Designing a minibinder for a GNAT family acetyltransferase

The target is a GNAT family acetyltransferase from Priestia, or possibly one domain of it. The site combines a helical face, rich in basic and aromatic side chains, with an arginine on a strand and several neighbouring loops.

Target sequence: MIVRKAREEETSSIETVTLAAYEQYAAVKSEAHWKRYRKGILHTLSEEKKFECIVAEIDGEMAGSVLFYPPNTDVYGGLLKPFPWAEIRLLAVAPSHRRKGVANALLEACEKKSRELGCSYLGLHTDHSMEHAIKLYTKRGYVRFPDNDFYPVKDLHVMAFRKSV

The starting minibinder, 77 residues long: MSRSNRVKLSAEQMRIMKRVFKALEDFDEQGAADLLADFTDDELDEALAYLFGLYHGASELLHRFADEVIRRARARQ

Structure prediction before any mutation:
């Protein structure tokens, strides 16, 4: 498995892997919900100047991707003050490459990159509906950081986590 | 750019979206809808893409909220 920076020509591959990874969560609810969710994912991926994309490759195939936001970036459209540490979003593992350590390898690369940038932490956000993701983050030493929690709508709690790097 | 052939919000509309996000933080559905009242259907769709881009949960609450904001914005002409 090779973990590296994405190439400029890989934008469509990153979109494909990311949509495939997230479709199984949304498509069960309805086609209308998936259409909105898909557009939100594609919109985030179109903000290329905000992040560096890190990819995992297995046997010449893209197996996963993650967006790495440097410190002091407006990640959440002004909902949160920019952090003095890096943030990740859209951690994605291709369904065909699950249970091969792809997510852990991507997170390890982001943690290493955070240290190289002099960050004290690597941060992320998720909600309680993402149970497998929360278990992964907790097992890797990410801990709650409630000061960065936000509520995009009433009763929808988006939980901040961070890890000392 | 084939992947970016969709409607893009103007710089002014992007400044409005920051105010929309503030209204959402305060749970002000009507305030969010008022700010979006002059957006075309395609622009409203792009505005929702920004909202869902801030948070990638499959939350039914977010979808119901988006439906209500769009409904109120369209009703205001």
């Amino acid at each position: 498995m090779i973990v590296r920076k994405a190439r400029e020509e890989e934008t469509s591959s990153i979109e494909t892997v990311t949509l495939a990874a997230y479709e199984q969560y949304a498509a069960v609810k309805s086609e209308a919900h998936w259409k909105r969710y898909r557009k939100g994912i594609l919109h985030t991926l179109s903000e290329e100047k905000k992040f560096e994309c890190i990819v995992a490759e297995i046997d010449g195939e893209m197996a996963g991707s993650v967006l790495f936001y440097p410190p002091n970036t407006d990640v959440y459209g002004g909902l949160l003050k920019p952090f003095p540490w890096a943030e990740i979003r859209l951690l994605a593992v291709a369904p065909s490459h699950r249970r091969k350590g792809v997510a852990n390898a991507l997170l390890e690369a982001c943690e290493k990159k955070s240290r190289e940038l002099g960050c004290s932490y690597l941060g992320l956000h998720t909600d309680h509906s993402m149970e497998h993701a929360i278990k992964l983050y907790t097992k890797r030493g990410y801990v709650r950081f409630p000061d960065n929690d936000f509520y995009p709508v009433k009763d929808l709690h988006v939980m901040a986590f961070r890890k000392s790097v | 750019m084939s992947r970016s052939n969709r409607v893009k919000l103007s710089a002014e509309q992007m400044r409005i979206m920051k105010r929309v996000f503030k209204a959402l933080e305060d749970f002000d559905e009507q305030g969010a809808a008022d700010l979006l009242a002059d957006f075309t259907d395609d622009e409203l769709d792009e505005a929702l893409a920004y909202l869902f881009g801030l948070y990638h949960g499959a939350s039914e609450l977010l979808h119901r909220f988006a439906d209500e904001v769009i409904r109120r914005a369209r009703a205001r002409q």

In the starting model, the binder's third helix lies along the target's R36, K39 and H43. The following loop reaches target Y37 and R89, while the fourth helix meets target H33, R36 and the loop around V153. All structures and outcomes here come from computation, not from measurement. Each mutant is made from the current lead, initially the starting design, and compared with it.

The first mutant changes F to I at position 27. The predicted effect on binding is a loss. F27 sits in a binder loop against the target's V153 and K154, and with isoleucine the complex cannot be modelled reliably. The branched side chain may fit this spot poorly.

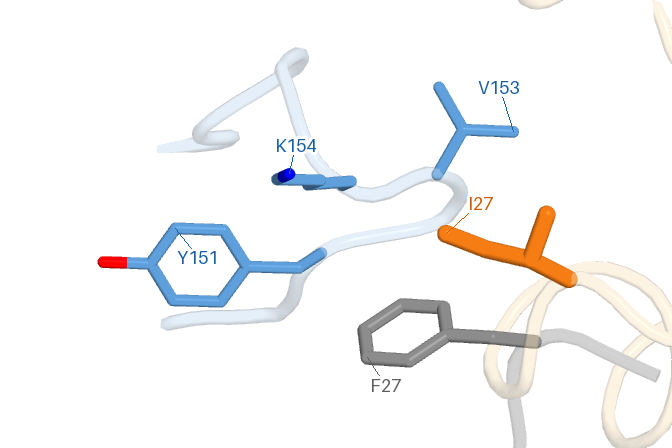
F to I at position 27 near target Y151, V153 and K154, with the old side chain gray, the new one orange and target residues blue. Dashes in these pictures mark polar contacts in a single prediction; the discussion ignores those that don't recur across predictions.

With Y to S at position 50, Y to K at position 55 and E to Y at position 60, modelled binding is impaired. In the lead, Y50 rests on target H43, Y55 hydrogen bonds to target D127 amid nonpolar loop residues, and E60 hydrogen bonds to target H33. The mutant has no dependable placement, and any of the three replacements could be responsible.

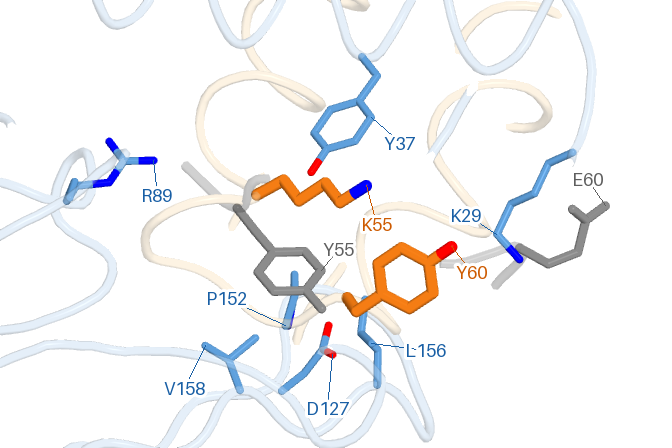
Y to K at position 55 and E to Y at position 60, overlaid on the lead's pose near target K29, D127 and P152.

Changing G to F at position 57 gives a binder expected to hold about as strongly as the current lead. The loop glycine only grazes target Y37 and D127. Phenylalanine adds a backbone hydrogen bond to that tyrosine, but the binder's H56 stops leaning on it, so the changes may cancel. The lead stays.

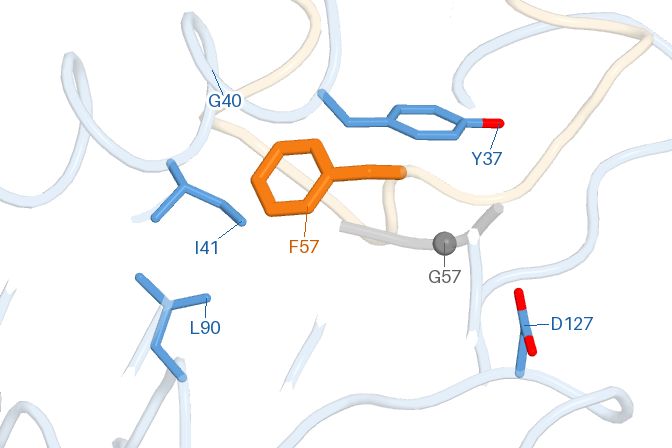
G to F at position 57, beside target Y37 and D127.

For F to Q at position 27, H to Y at position 56 and D to E at position 67, the prediction is essentially no change. Glutamine keeps contact with target K154, and glutamate keeps the salt bridge to target R36. Tyrosine gives up the histidine's hydrogen bonds to target Y37, T44 and R89, suggesting that these are dispensable or compensated here. None of the three is kept.

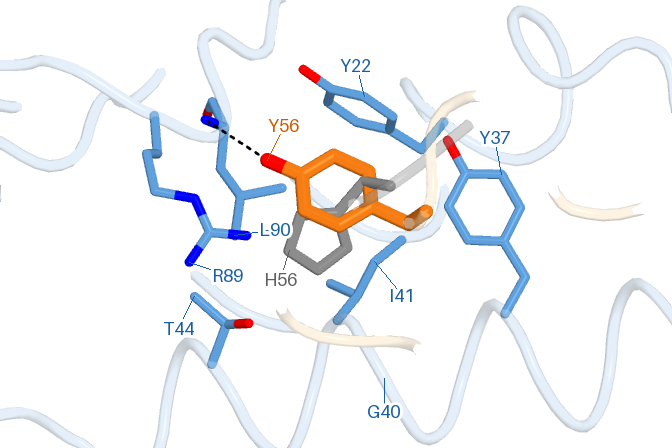
H to Y at position 56, among target Y37, T44 and R89.

With E to A at position 25, predicted binding improves. In the first helix, the glutamate only brushes target Y151, and alanine lies loosely by target L79, Y151 and P152. Elsewhere, the binder's Y55 gains contact with target T126 and a hydrogen bond to the backbone of target D127. Removing a charge beside largely nonpolar residues may let the binder settle better. This becomes the current lead.

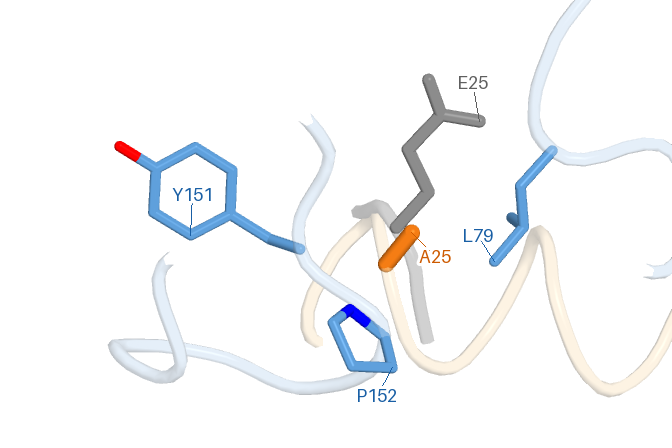
E to A at position 25, facing target L79, Y151 and P152.

The next mutant combines K to R at position 22, D to S at position 45 and F to I at position 52. It is predicted to bind far more weakly. In the lead, K22 hydrogen bonds to the backbone of target G78, D45 lies near target K39, and F52 rests on target R36. No trustworthy complex emerges to show which change matters.

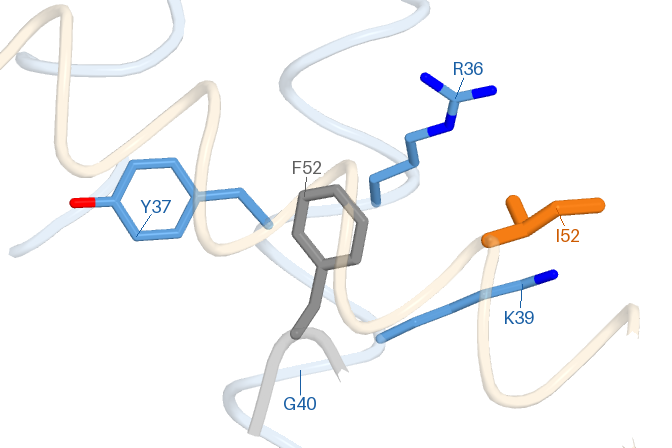
F to I at position 52, overlaid on the lead's pose near target R36 and Y37.

For F to I at position 27, L to E at position 48 and F to P at position 52, the computed result is a large loss. The two phenylalanines lie against target K154 and R36, while L48 hardly reaches the target. The mutant's placement is uncertain. Proline may disrupt the third helix, although I27 is already unfavorable alone in the starting design.

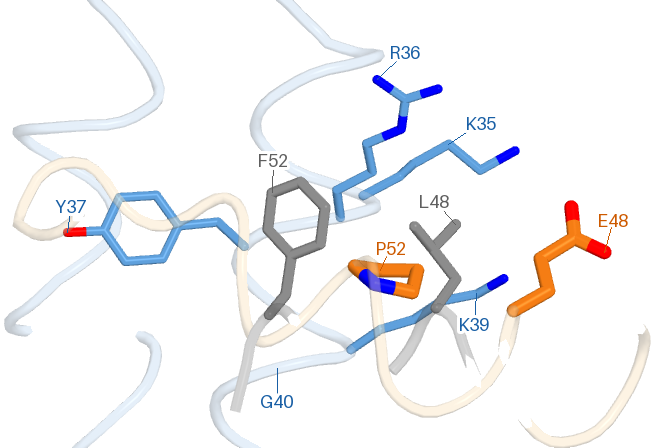
F to P at position 52 and L to E at position 48, overlaid on the lead's pose near target R36 and K39.

With F to L at position 65, modelled binding is preserved. The ring reaches from the fourth helix to target V153 and K154, whereas leucine makes no lasting contact. The binder's R3 also gains a salt bridge to target E48, so the ring's contribution may be small or offset. The lead keeps F65.

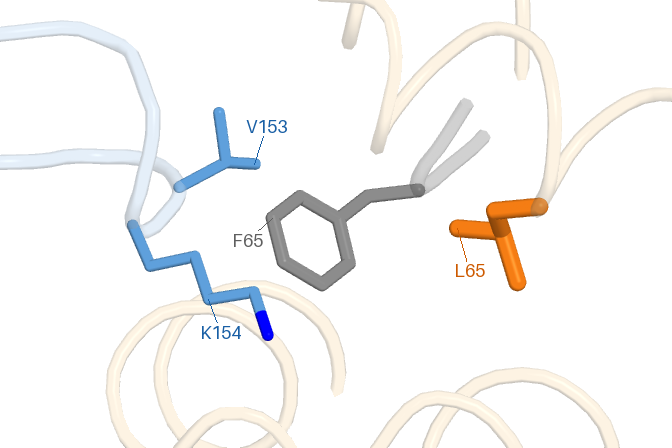
F to L at position 65, beside target V153 and K154.

Changing D to W at position 67 gives a binder expected to bind much more weakly. The fourth-helix aspartate forms a salt bridge with target R36, which tryptophan cannot do, and no reliable complex results. Since glutamate is tolerated in an earlier combination, negative charge probably matters here.

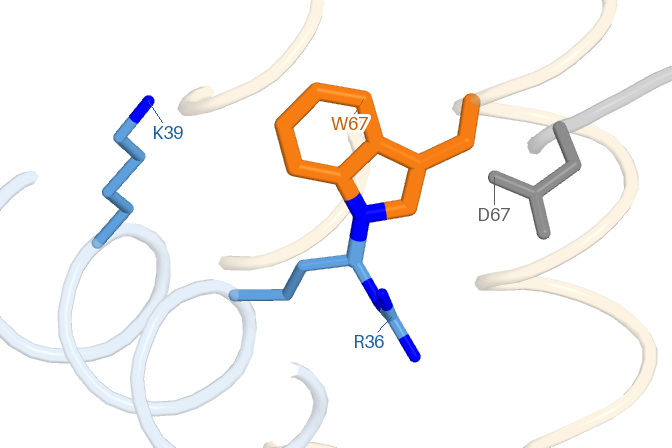
D to W at position 67, near target R36 and K39.

The prediction for S to W at position 59 is a large loss. The small loop serine sits against target L156, and the tryptophan mutant finds no convincing position on the target. There may be too little room for the double ring.

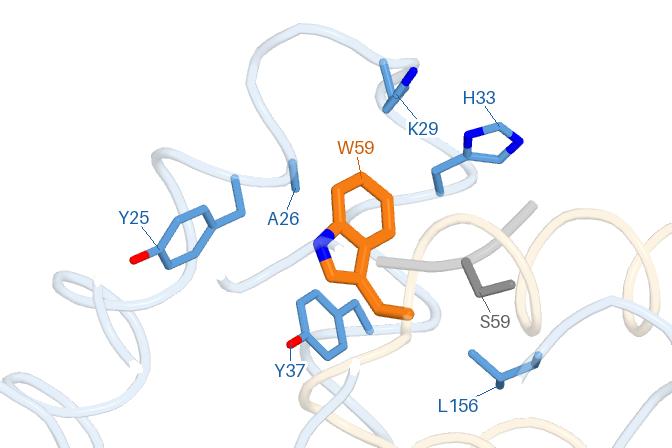
S to W at position 59, among target H33, Y37 and L156.

With E to R at position 60, computed binding is severely impaired. Early in the fourth helix, the glutamate hydrogen bonds to target H33, with target K29 nearby. The new contacts are uncertain, but reversing the charge beside a lysine plausibly turns attraction into repulsion.

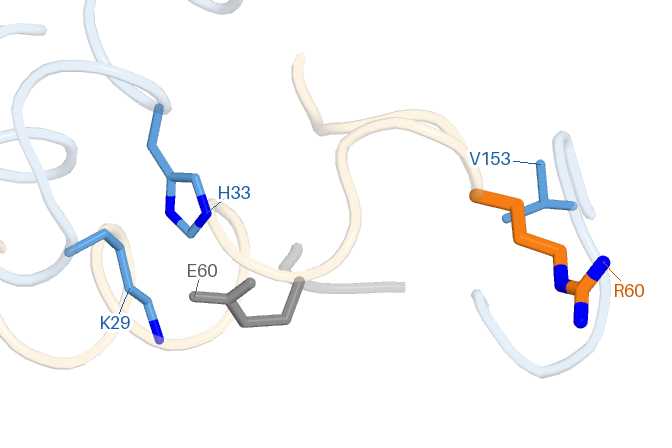
E to R at position 60, overlaid on the lead's pose near target K29 and H33.

Another mutant carries Y to D at position 50, F to Y at position 52 and S to M at position 59. It is predicted to bind far more weakly. The original residues touch target H43, R36 and L156, respectively. With three sites altered and no dependable model, the cause remains open.

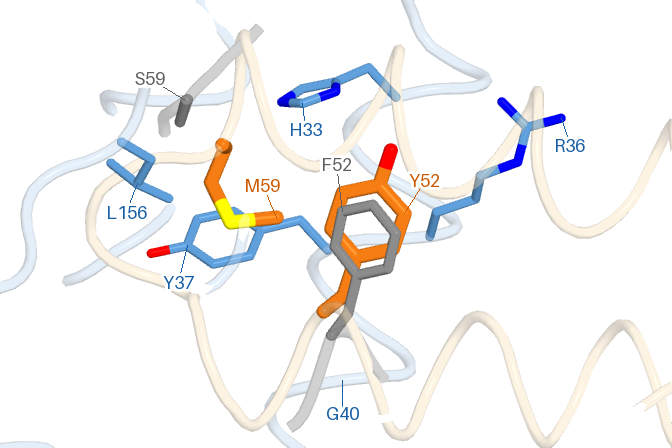
F to Y at position 52 and S to M at position 59, near target R36 and L156.

For A to V at position 49, the computed outcome is a large loss. This third-helix alanine sits against target K39, and the valine mutant cannot be placed with confidence. Valine is bulkier and less suited to helices, and either property could upset a close fit.

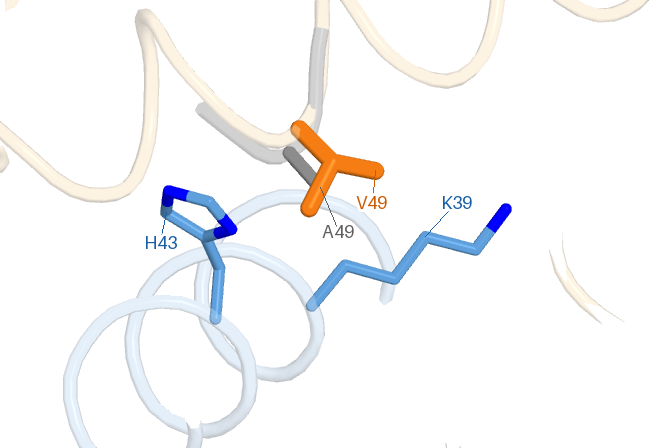
A to V at position 49, facing target K39 and H43.

With F to M at position 52, predicted binding is greatly improved. Both side chains rest on target R36, but the surroundings shift. The binder gains hydrogen bonds from R6 to target S46 and from G57 to target Y37, and its L48 meets target K39. A few contacts disappear, including that of S59 with target L156. Flexible methionine may let the third helix seat differently. This is the new lead.

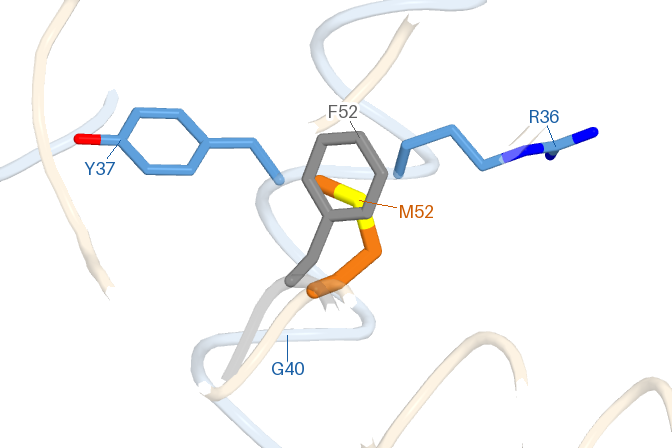
F to M at position 52, beside target R36, Y37 and G40.

Next come F to M at position 21, M back to F at position 52 and H to G at position 56. This binder is expected to bind more strongly than the current lead, and replaces it. In the first helix, M21 keeps the contacts with target G77 and L79, while F52 still meets target R36. Glycine sheds the histidine's packing and its hydrogen bond to target T44. Meanwhile, the binder's E46, L54 and Y55 gain contacts with target H43, Y76 and L79, respectively. A more flexible loop might help, but no single replacement can take the credit.

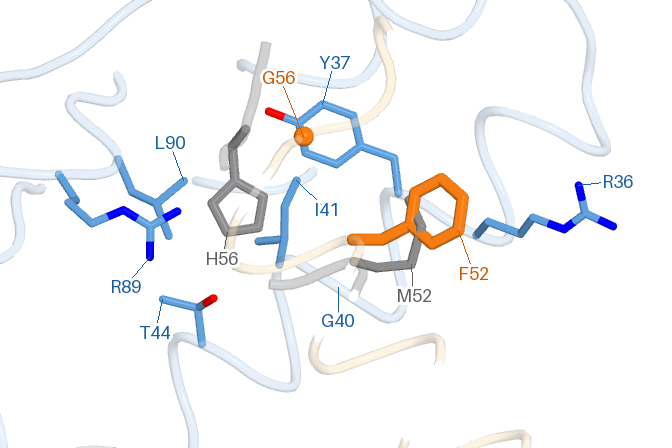
H to G at position 56 and M to F at position 52, near target R36, Y37 and T44.

The prediction for A to Q at position 66 is a large loss. In the fourth helix, glutamine keeps alanine's contact with target R36 and adds a hydrogen bond. However, the binder's E60 and L61 lose their backbone hydrogen bonds to target D155. The longer side chain may lever the helix away from that loop, and the lead keeps alanine.

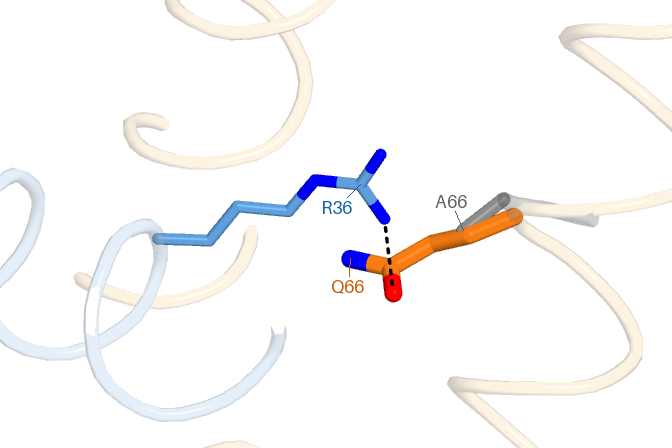
A to Q at position 66 beside target R36, with the earlier binder overlaid on the new pose.

The best design overall carries F to M at position 21, E to A at position 25 and H to G at position 56. Its interface is confidently modelled, and its predicted binding is far better than that of the start.

Final sequence: MSRSNRVKLSAEQMRIMKRVMKALADFDEQGAADLLADFTDDELDEALAYLFGLYGGASELLHRFADEVIRRARARQ

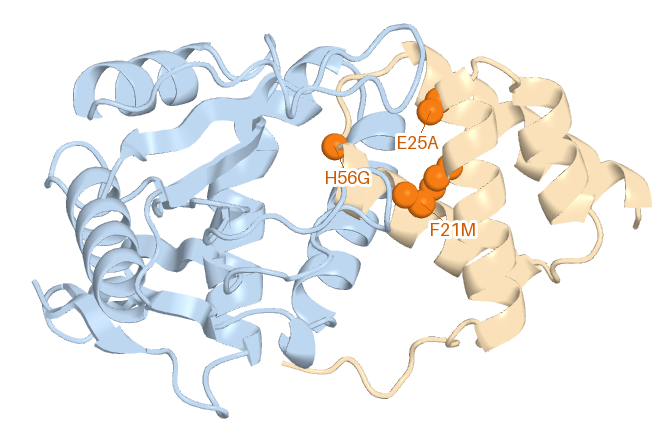
The final complex, with the target pale blue, the binder pale orange and side chains that differ from the start as orange spheres.

For this target, the predictions favor acidic residues at binder positions 60 and 67, facing target K29 and R36, and small residues at 25, 49, 59 and 66. Position 52 suits methionine or phenylalanine against target R36, with methionine ahead in the only direct comparison. The best design also keeps F27, Y50 and Y55 against target K154, H43 and P152, while its M21 and G56 are supported only in combination. The models argue against isoleucine at 27, a positive charge at 60, tryptophan at 67 and added bulk at 49, 59 or 66, even when the larger side chain offers a new hydrogen bond.